# Reading substitutions in a minibinder against a YgjP-like protein

The starting design is a 92-residue minibinder modelled against a YgjP-like metallopeptidase domain-containing protein from Thauera phenylacetica. Its first and third helices rest against a largely helical face of the target, and a short strand near its C-terminus pairs with a target strand.

Target sequence: MRVVPARAARWRGAADGGEELLLPAGVDPQRVLVRALRARALAWYRGRVEEYCHRLGVAVPPVSLSSAATRWGSCSTRSGIRLHWRLIHLEPALIDYVVAHEVAHLAEMNHSPRFWGVVERLYPDWRAARAALRCAAATLPVIATAASDRGRFAGED

Starting design: SEEEARELIDEEVEMLIDLLRFLLRHMRNPRIRREIRRIYRAFERYRDMRSPEAYREKRRLIFEFLPRIASILGQLLREKGVVRIRFPRRRR

This is the structural model for those sequences.
């Protein structure tokens, strides 16, 4: 017997070849909508992570989606790289900057000069991309607060 | 690839158009209905365009409106307790 079938969103085929989405109470519609295209978005993110890992000469970590209110991406030894579901809707150059930033954490966990050297090697125009990303984040109250708060998490940015 | 990214964007636009039509059928509040129509027309304008400029606009519209569309859907879900949405077959 399944423990939580009624709490989860469900996709199923419809008779006309289309699809039907069932949303039970308590689900987060934003996460459900992202999940509808999750496989393609995640595959695209993995491709970009693989490219930057190849350039850096490191093993490709696990890649997953995030809905964290405070950041576009993160990297940890436990979870690998997580990329925000909304990141896919920014300009591709900004997506690539976030990916390069998190991949650089595979080599340098702290935002030291060495870390920024790795970022510059992976993504030479990183200063312009970082500035543009902060502007894009400013249009989203929750993410804008996180992007403007340097003291919150030194290892992120 | 850039082609894969564009296909993903087009799939998202189609899904959001279908969702906006669903919301318009089910939301009764006149202010919310006018908002849904406005968002729908913005997506519809670029729906079949394939220029680089069109894809910039598609991405911008998704970025700008996806949270609001999800919020309206969340409101409907809270009112109904459960929501069932039909997405008809597309040419894909």
């Amino acid at each position: 017997m399944r423990v939580v079938p009624a709490r989860a969103a469900r996709w199923r085929g419809a008779a006309d070849g289309g699809e039907e989405l069932l949303l039970p109470a308590g689900v987060d519609p934003q996460r459900v909508l992202v999940r509808a295209l999750r496989a393609r978005a995640l595959a695209w993110y993995r491709g970009r992570v693989e490219e930057y890992c190849h350039r850096l000469g490191v093993a490709v970590p696990p890649v997953s989606l995030s809905s964290a209110a405070t950041r576009w991406g993160s990297c940890s030894t436990r979870s690998g790289i997580r990329l925000h579901w909304r990141l896919i809707h920014l300009e591709p150059a900004l997506i690539d900057y976030v990916v390069a930033h998190e991949v650089a954490h595979l080599a340098e966990m702290n935002h030291s000069p060495r870390f920024w050297g790795v970022v510059e090697r992976l993504y030479p125009d990183w200063r312009a991309a970082r500035a543009a990303l902060r502007c894009a984040a400013a249009t989203l109250p929750v993410i804008a607060t996180a992007a403007s708060d340097r003291g919150r998490f030194a290892g992120e940015d | 690839s850039e082609e894969e990214a564009r296909e993903l964007i087009d799939e998202e636009v189609e899904m959001l158009i279908d969702l906006l039509r669903f919301l318009l059928r089910h939301m009764r509040n006149p202010r919310i209905r006018r908002e849904i129509r406005r968002i729908y027309r913005a997506f519809e304008r670029y729906r079949d365009m394939r220029s680089p400029e069109a894809y910039r606009e598609k991405r911008r519209l998704i970025f700008e409106f996806l949270p609001r569309i999800a919020s309206i859907l969340g409101q409907l879900l809270r009112e109904k307790g459960v929501v069932r949405i039909r997405f008809p077959r597309r040419r894909r």

In the first helix, the binder's Ala5, Leu8 and Glu12 lie along the target's Trp44, Arg40 and Leu37. The third helix runs from the target's Glu91 past His89 to Pro29. The binder's Val83, Ile85 and Phe87 make backbone hydrogen bonds to the target's Leu23, Leu21 and Glu19.

All structures and effects on binding described here come from computation, not from experiment. Every substitution is in the binder, and each design is built on and compared with the best design so far.

## 1. Glu12, Ile36 and Val82

What happens when Glu12→Tyr, Ile36→Val and Val82→Glu are made together?

The combination is computed to be favorable and becomes the best design so far. Glu12, in the first helix, touches the target's Leu37 and hydrogen-bonds to His89. Tyr12 instead lies against Leu37, Arg40 and Ile88, and hydrogen-bonds to the Leu37 backbone. A ring with a polar tip plausibly suits this mixed surface. Binder position 36 has no lasting target contact either way, while Glu82 loosens the loop's contact with the target's Leu22. Tyr12 is the likeliest contributor, but it is not tested alone.

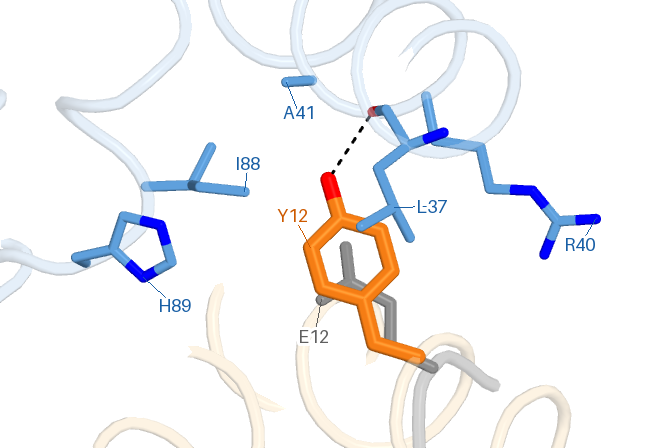
Glu12→Tyr near the target's Leu37, Arg40, Ile88 and His89, with the old side chain gray, the new one orange and target residues blue. Dashes in these pictures mark polar contacts in a single prediction; some don't hold up in repeat predictions, and the text doesn't count them.

## 2. Ala5

How does the first helix respond to Ala5→Phe?

This substitution is computed to be favorable, and it is carried forward. Ala5 reaches the target's Trp44 and Pro92. Phe5 keeps both and adds Ile88 and Ile95, suggesting that the ring fills a hydrophobic hollow that a methyl group leaves mostly empty.

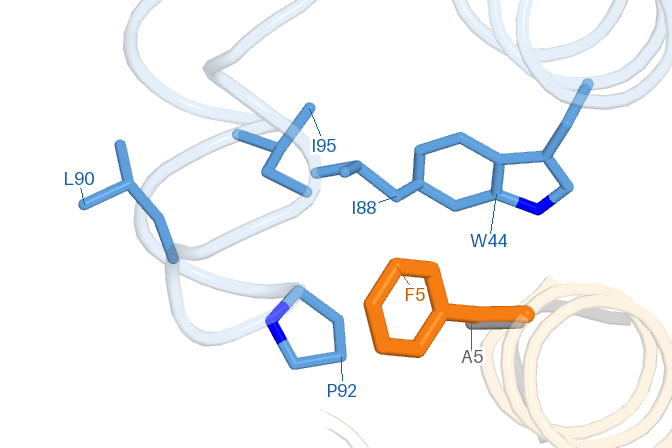
Ala5→Phe among the target's Trp44, Ile88, Pro92 and Ile95.

## 3. Glu4, Arg59 and Ile85

What is the effect of Glu4→Lys, Arg59→Asp and Ile85→Met?

Together they are computed to be strongly unfavorable, so design 2 remains the best so far. Lys4 gains contact with the target's Trp44, and Met85 keeps its strand pairing while touching Leu21 and Leu23. In the third helix, however, Asp59 hydrogen-bonds to the target's His89 and gives up arginine's salt bridge to Glu91. The binder's Arg56 loses its bridge to Glu91 too. Reversing a charge beside that glutamate may be the main cost.

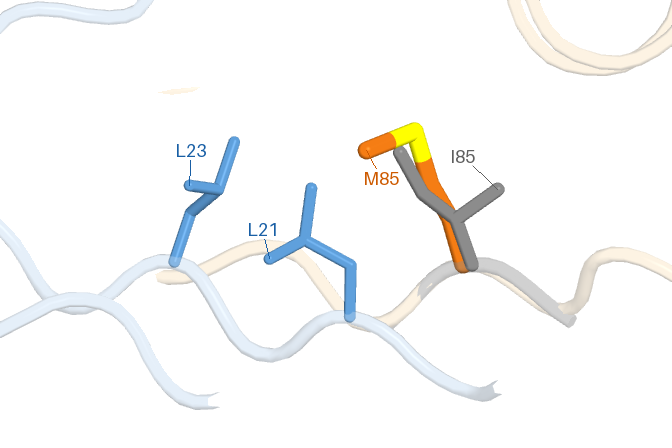
Ile85→Met beside the target's Leu21 and Leu23.

## 4. Leu8, Arg56 and Ile85

How does a design with Leu8→Asp, Arg56→Tyr and Ile85→Asn fare?

It is computed to be highly unfavorable and is dropped. No reliable binding arrangement emerges, so only the old contacts offer clues. Leu8 sits against the target's Arg40, Ala41 and Ile88, where a carboxylate could be costly to bury. Tyrosine cannot reproduce Arg56's salt bridge to the target's Glu91, and asparagine generally suits a strand less well than isoleucine. Any of these could contribute.

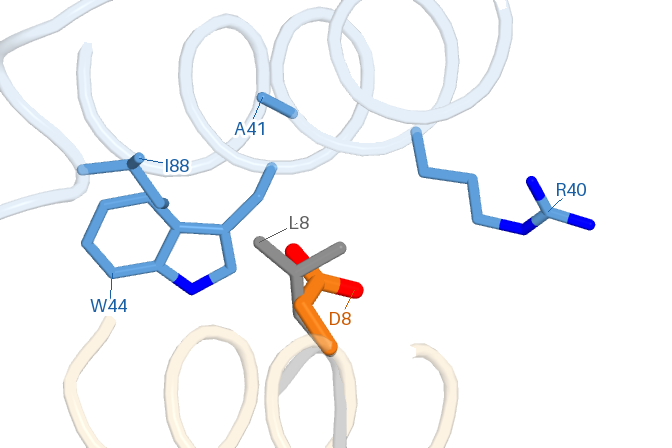
Leu8→Asp, laid onto the earlier design's pose, near the target's Arg40, Ala41, Trp44 and Ile88.

## 5. Glu4, Leu77 and Arg89

What follows from Glu4→Tyr, Leu77→Phe and Arg89→Gln?

This set is computed to be very unfavorable, and design 2 stays in place. Again the model cannot place the binder with confidence. Beforehand, Glu4 only grazes the target's Trp44, Leu77 rests on its Leu23 and Pro24, and the binder's Arg89 touches its Gly17. A rigid ring might crowd the target loop beside the end of the third helix, but the cause is unresolved.

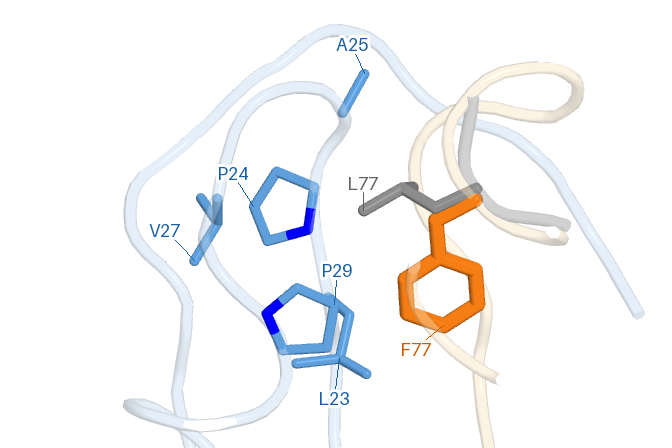
Leu77→Phe by the target's Leu23, Pro24, Val27 and Pro29.

## 6. Ile9, Arg59 and Arg86

What do Ile9→Phe, Arg59→Tyr and Arg86→Phe do to the interface?

Their joint effect is computed to be unfavorable, and none is kept. Phe9 loses isoleucine's faint contact with the target's Ile88. Tyr59 merely skims Ile88, Leu90 and Pro92, without the bridge to Glu91. On the binder's strand, Phe86 touches the target's Glu20, whereas Arg86 touches Ala14 and forms a salt bridge with Asp16. The rings seem to offer little in return for the lost charge pairing.

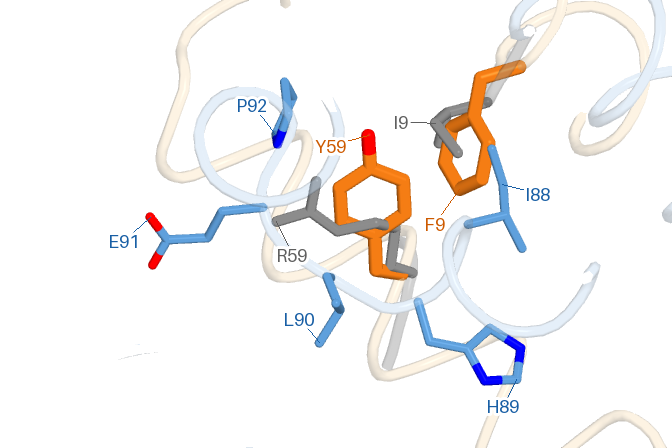
Arg59→Tyr and Ile9→Phe around the target's Ile88, His89, Glu91 and Pro92.

## 7. Phe5

How does Phe5→Met compare?

Methionine is computed to be unfavorable, so phenylalanine stays. Met5 still touches the target's Trp44 and Ile88 but loses Pro92 and Ile95. Hydrophobicity alone is apparently not enough: like alanine, the slender methionine covers less of the hollow than the ring does.

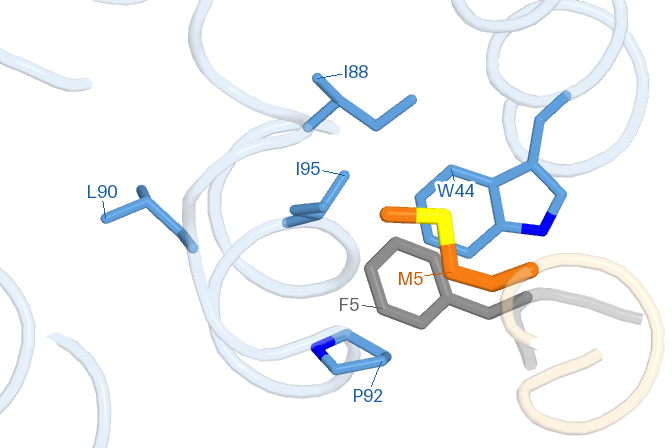
Phe5→Met among the target's Trp44, Ile88, Pro92 and Ile95.

## 8. Ser1

What does Ser1→Ala do at the N-terminus?

It is computed to be essentially neutral and is not adopted. Ser1 hydrogen-bonds through its backbone to the target's Trp44, while Ala1 touches Arg48 instead. A bond at a potentially mobile chain end may be worth little.

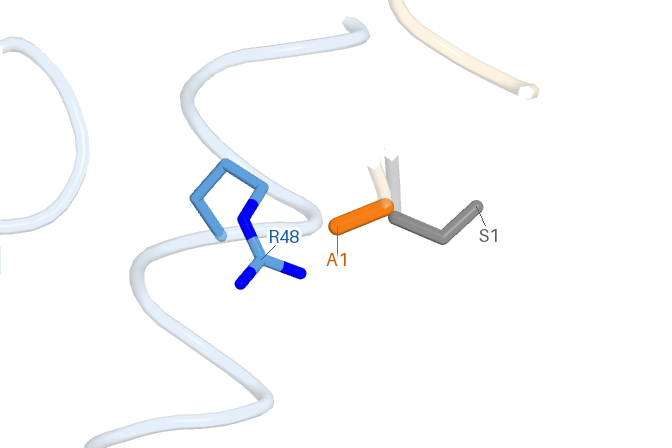
Ser1→Ala next to the target's Arg48.

## 9. Glu11

What comes of shortening a first-helix side chain with Glu11→Asp?

The substitution is computed to be favorable, giving a new best design so far. Glu11 forms a salt bridge with the target's Arg40, which the shorter Asp11 hardly reaches. The contacts do not explain the gain, but they show that losing a modelled salt bridge need not be a setback.

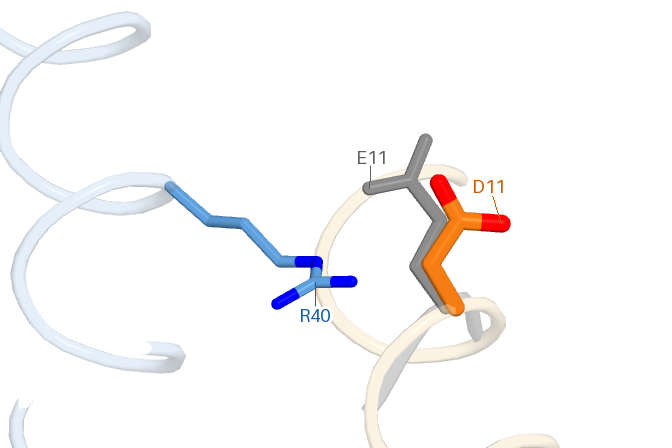
Glu11→Asp next to the target's Arg40.

## 10. Ser1, Tyr12 and Arg59

How do Ser1→Trp, Tyr12→Ser and Arg59→Trp work out?

The three are computed to be strongly unfavorable, leaving design 9 as the best so far. Trp1 reaches the target's Arg48, Pro92 and Asp96. Ser12, though, only brushes the target's Leu37 and Arg40 and loses tyrosine's hydrogen bond to the Leu37 backbone. Trp59 touches the target's Ile88 but forfeits the Glu91 salt bridge and a hydrogen bond to the His89 backbone. These central losses probably outweigh the terminal additions.

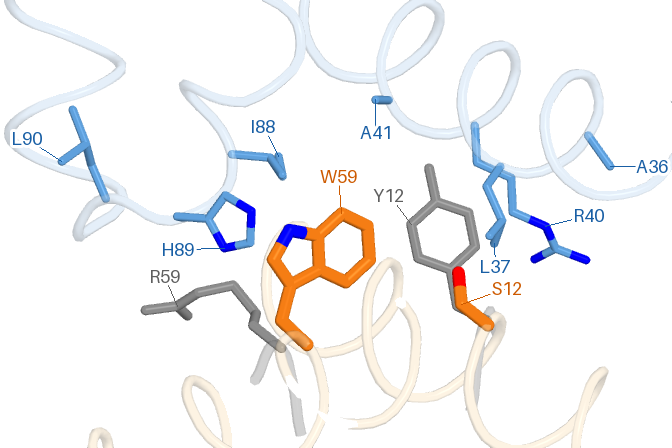
Tyr12→Ser and Arg59→Trp near the target's Leu37, Arg40, Ile88 and His89.

## 11. Ile62, Gly74 and Leu77

What results from Ile62→Val, Gly74→Gln and Leu77→Gln in the third helix?

This design is computed to be favorable, and all three substitutions are carried forward. Val62, like isoleucine, scarcely touches the target's Leu37. Gln74 settles against the target's Pro29, which glycine only grazes. Gln77 trades leucine's contact with Leu23 for one with Pro29, and hydrogen-bonds to the backbone of Pro24 and Val27. A flexible amide plausibly suits this loop's exposed backbone, although the substitutions cannot be credited separately.

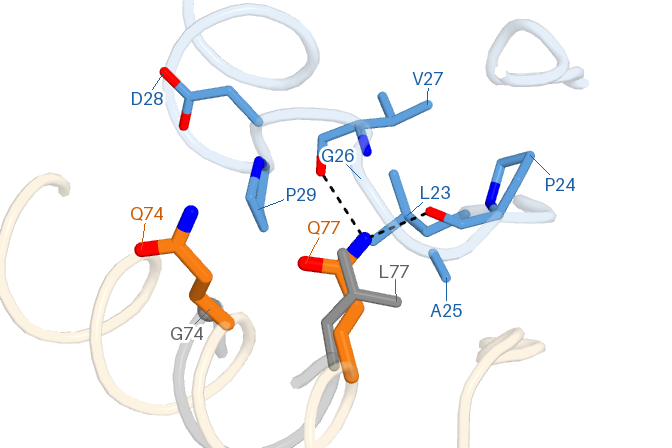
Leu77→Gln and Gly74→Gln along the target's Leu23, Pro24, Val27 and Pro29.

## 12. Phe87

How does the binder's strand take Phe87→Asn?

Asparagine is computed to be unfavorable, and Phe87 is retained. The backbone pairing with the target's Glu19 survives, but the contacts with Trp11 and Leu21 disappear. The strand therefore seems to benefit from hydrophobic side-chain contact as well as backbone hydrogen bonds.

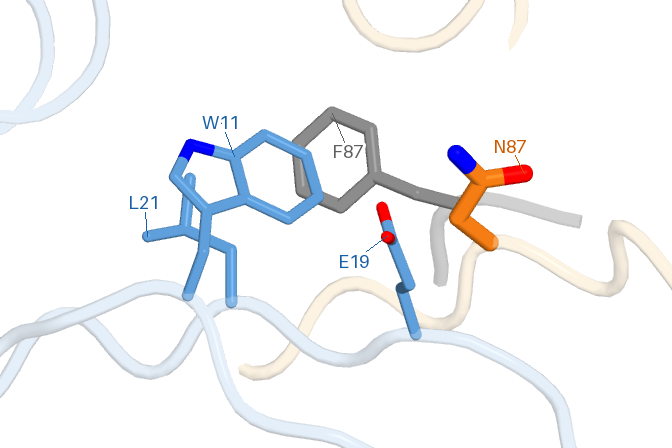
Phe87→Asn beside the target's Trp11, Glu19 and Leu21.

## 13. Leu66, Leu73 and Arg84

Where do Leu66→Ile, Leu73→Tyr and Arg84→Ile lead?

The result is computed to be unfavorable, so design 11 stands. In the third helix, Ile66 keeps the target's Leu37 but exchanges Gln30 for Leu33, while Tyr73 keeps Pro29 and loses Leu23. On the strand, Ile84 removes a positive charge near the target's Arg12 and touches Glu20 and Leu22. That looks helpful, so poorer helix packing may be responsible, though the contacts do not settle it.

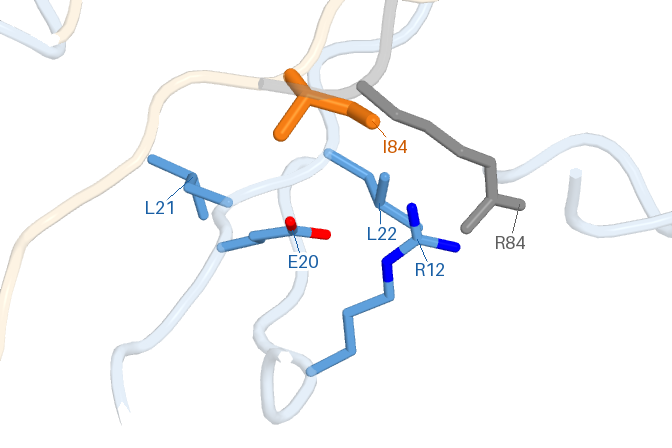
Arg84→Ile near the target's Arg12, Glu20 and Leu22.

## 14. Glu2, Phe63 and Gln77

What is the outcome of Glu2→Ile, Phe63→Tyr and Gln77→Tyr?

The combination is computed to be highly unfavorable and is set aside. Ile2 touches the target's Pro92, as glutamate does. Tyr63 keeps the target's His89 but leaves Trp85 and Ile88 for Pro141 and Val142, hydrogen-bonding to the latter's backbone. Tyr77 bonds to the target's Leu23 backbone in place of Pro24 and Val27. The hydroxyl at position 63 may draw the ring out of its hydrophobic seat, and a ring at 77 may fit the loop poorly.

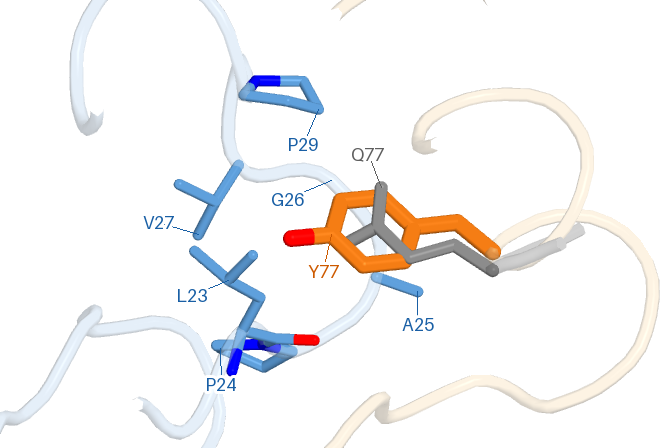
Gln77→Tyr by the target's Leu23, Pro24, Val27 and Pro29.

## 15. Arg84

What does Arg84→Trp do on its own?

It is computed to make no appreciable difference and is not kept. Trp84 maintains contact with the target's Leu22 and lies against Arg12, removing the like-charge pairing. That repulsion therefore seems minor, or its relief is offset by another cost.

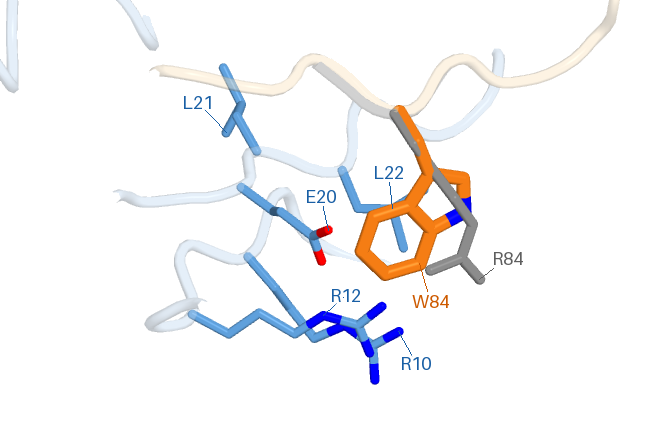
Arg84→Trp near the target's Arg12 and Leu22.

## What this target wants from a binder

The best overall is design 11, which is computed to be far more favorable than the start and has a confidently predicted interface. It carries Ala5→Phe, Glu11→Asp, Glu12→Tyr, Ile36→Val, Ile62→Val, Gly74→Gln, Leu77→Gln and Val82→Glu.

Final design: SEEEFRELIDDYVEMLIDLLRFLLRHMRNPRIRREVRRIYRAFERYRDMRSPEAYREKRRLVFEFLPRIASILQQLQREKGEVRIRFPRRRR

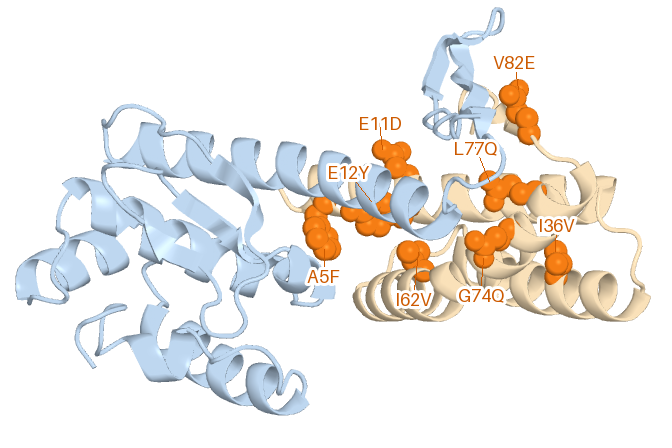
The whole final complex, with the target pale blue, the binder pale orange and side chains that differ from the start as orange spheres.

The predictions most directly favor phenylalanine at binder position 5, against the target's Trp44, Ile88, Pro92 and Ile95, and at position 87, against Trp11 and Leu21 within the paired strand. They also favor aspartate over glutamate at position 11, for unclear reasons.

Evidence from combined substitutions points to leucine at binder position 8 and tyrosine at 12 around the target's Leu37 and Arg40, arginines at 56 and 59 facing Glu91, and phenylalanine at 63 against Trp85, Ile88 and His89. It also supports leucines at binder positions 66 and 73, with glutamines at 74 and 77 along the target's Pro24 to Pro29 segment.

The predictions disfavor giving up the ring at binder position 5 or 87. Replacing Arg59, putting a charge at 8 and putting a ring at 77 also appear only in unfavorable designs, though never alone. Alanine at position 1 and tryptophan at 84 bring no predicted gain.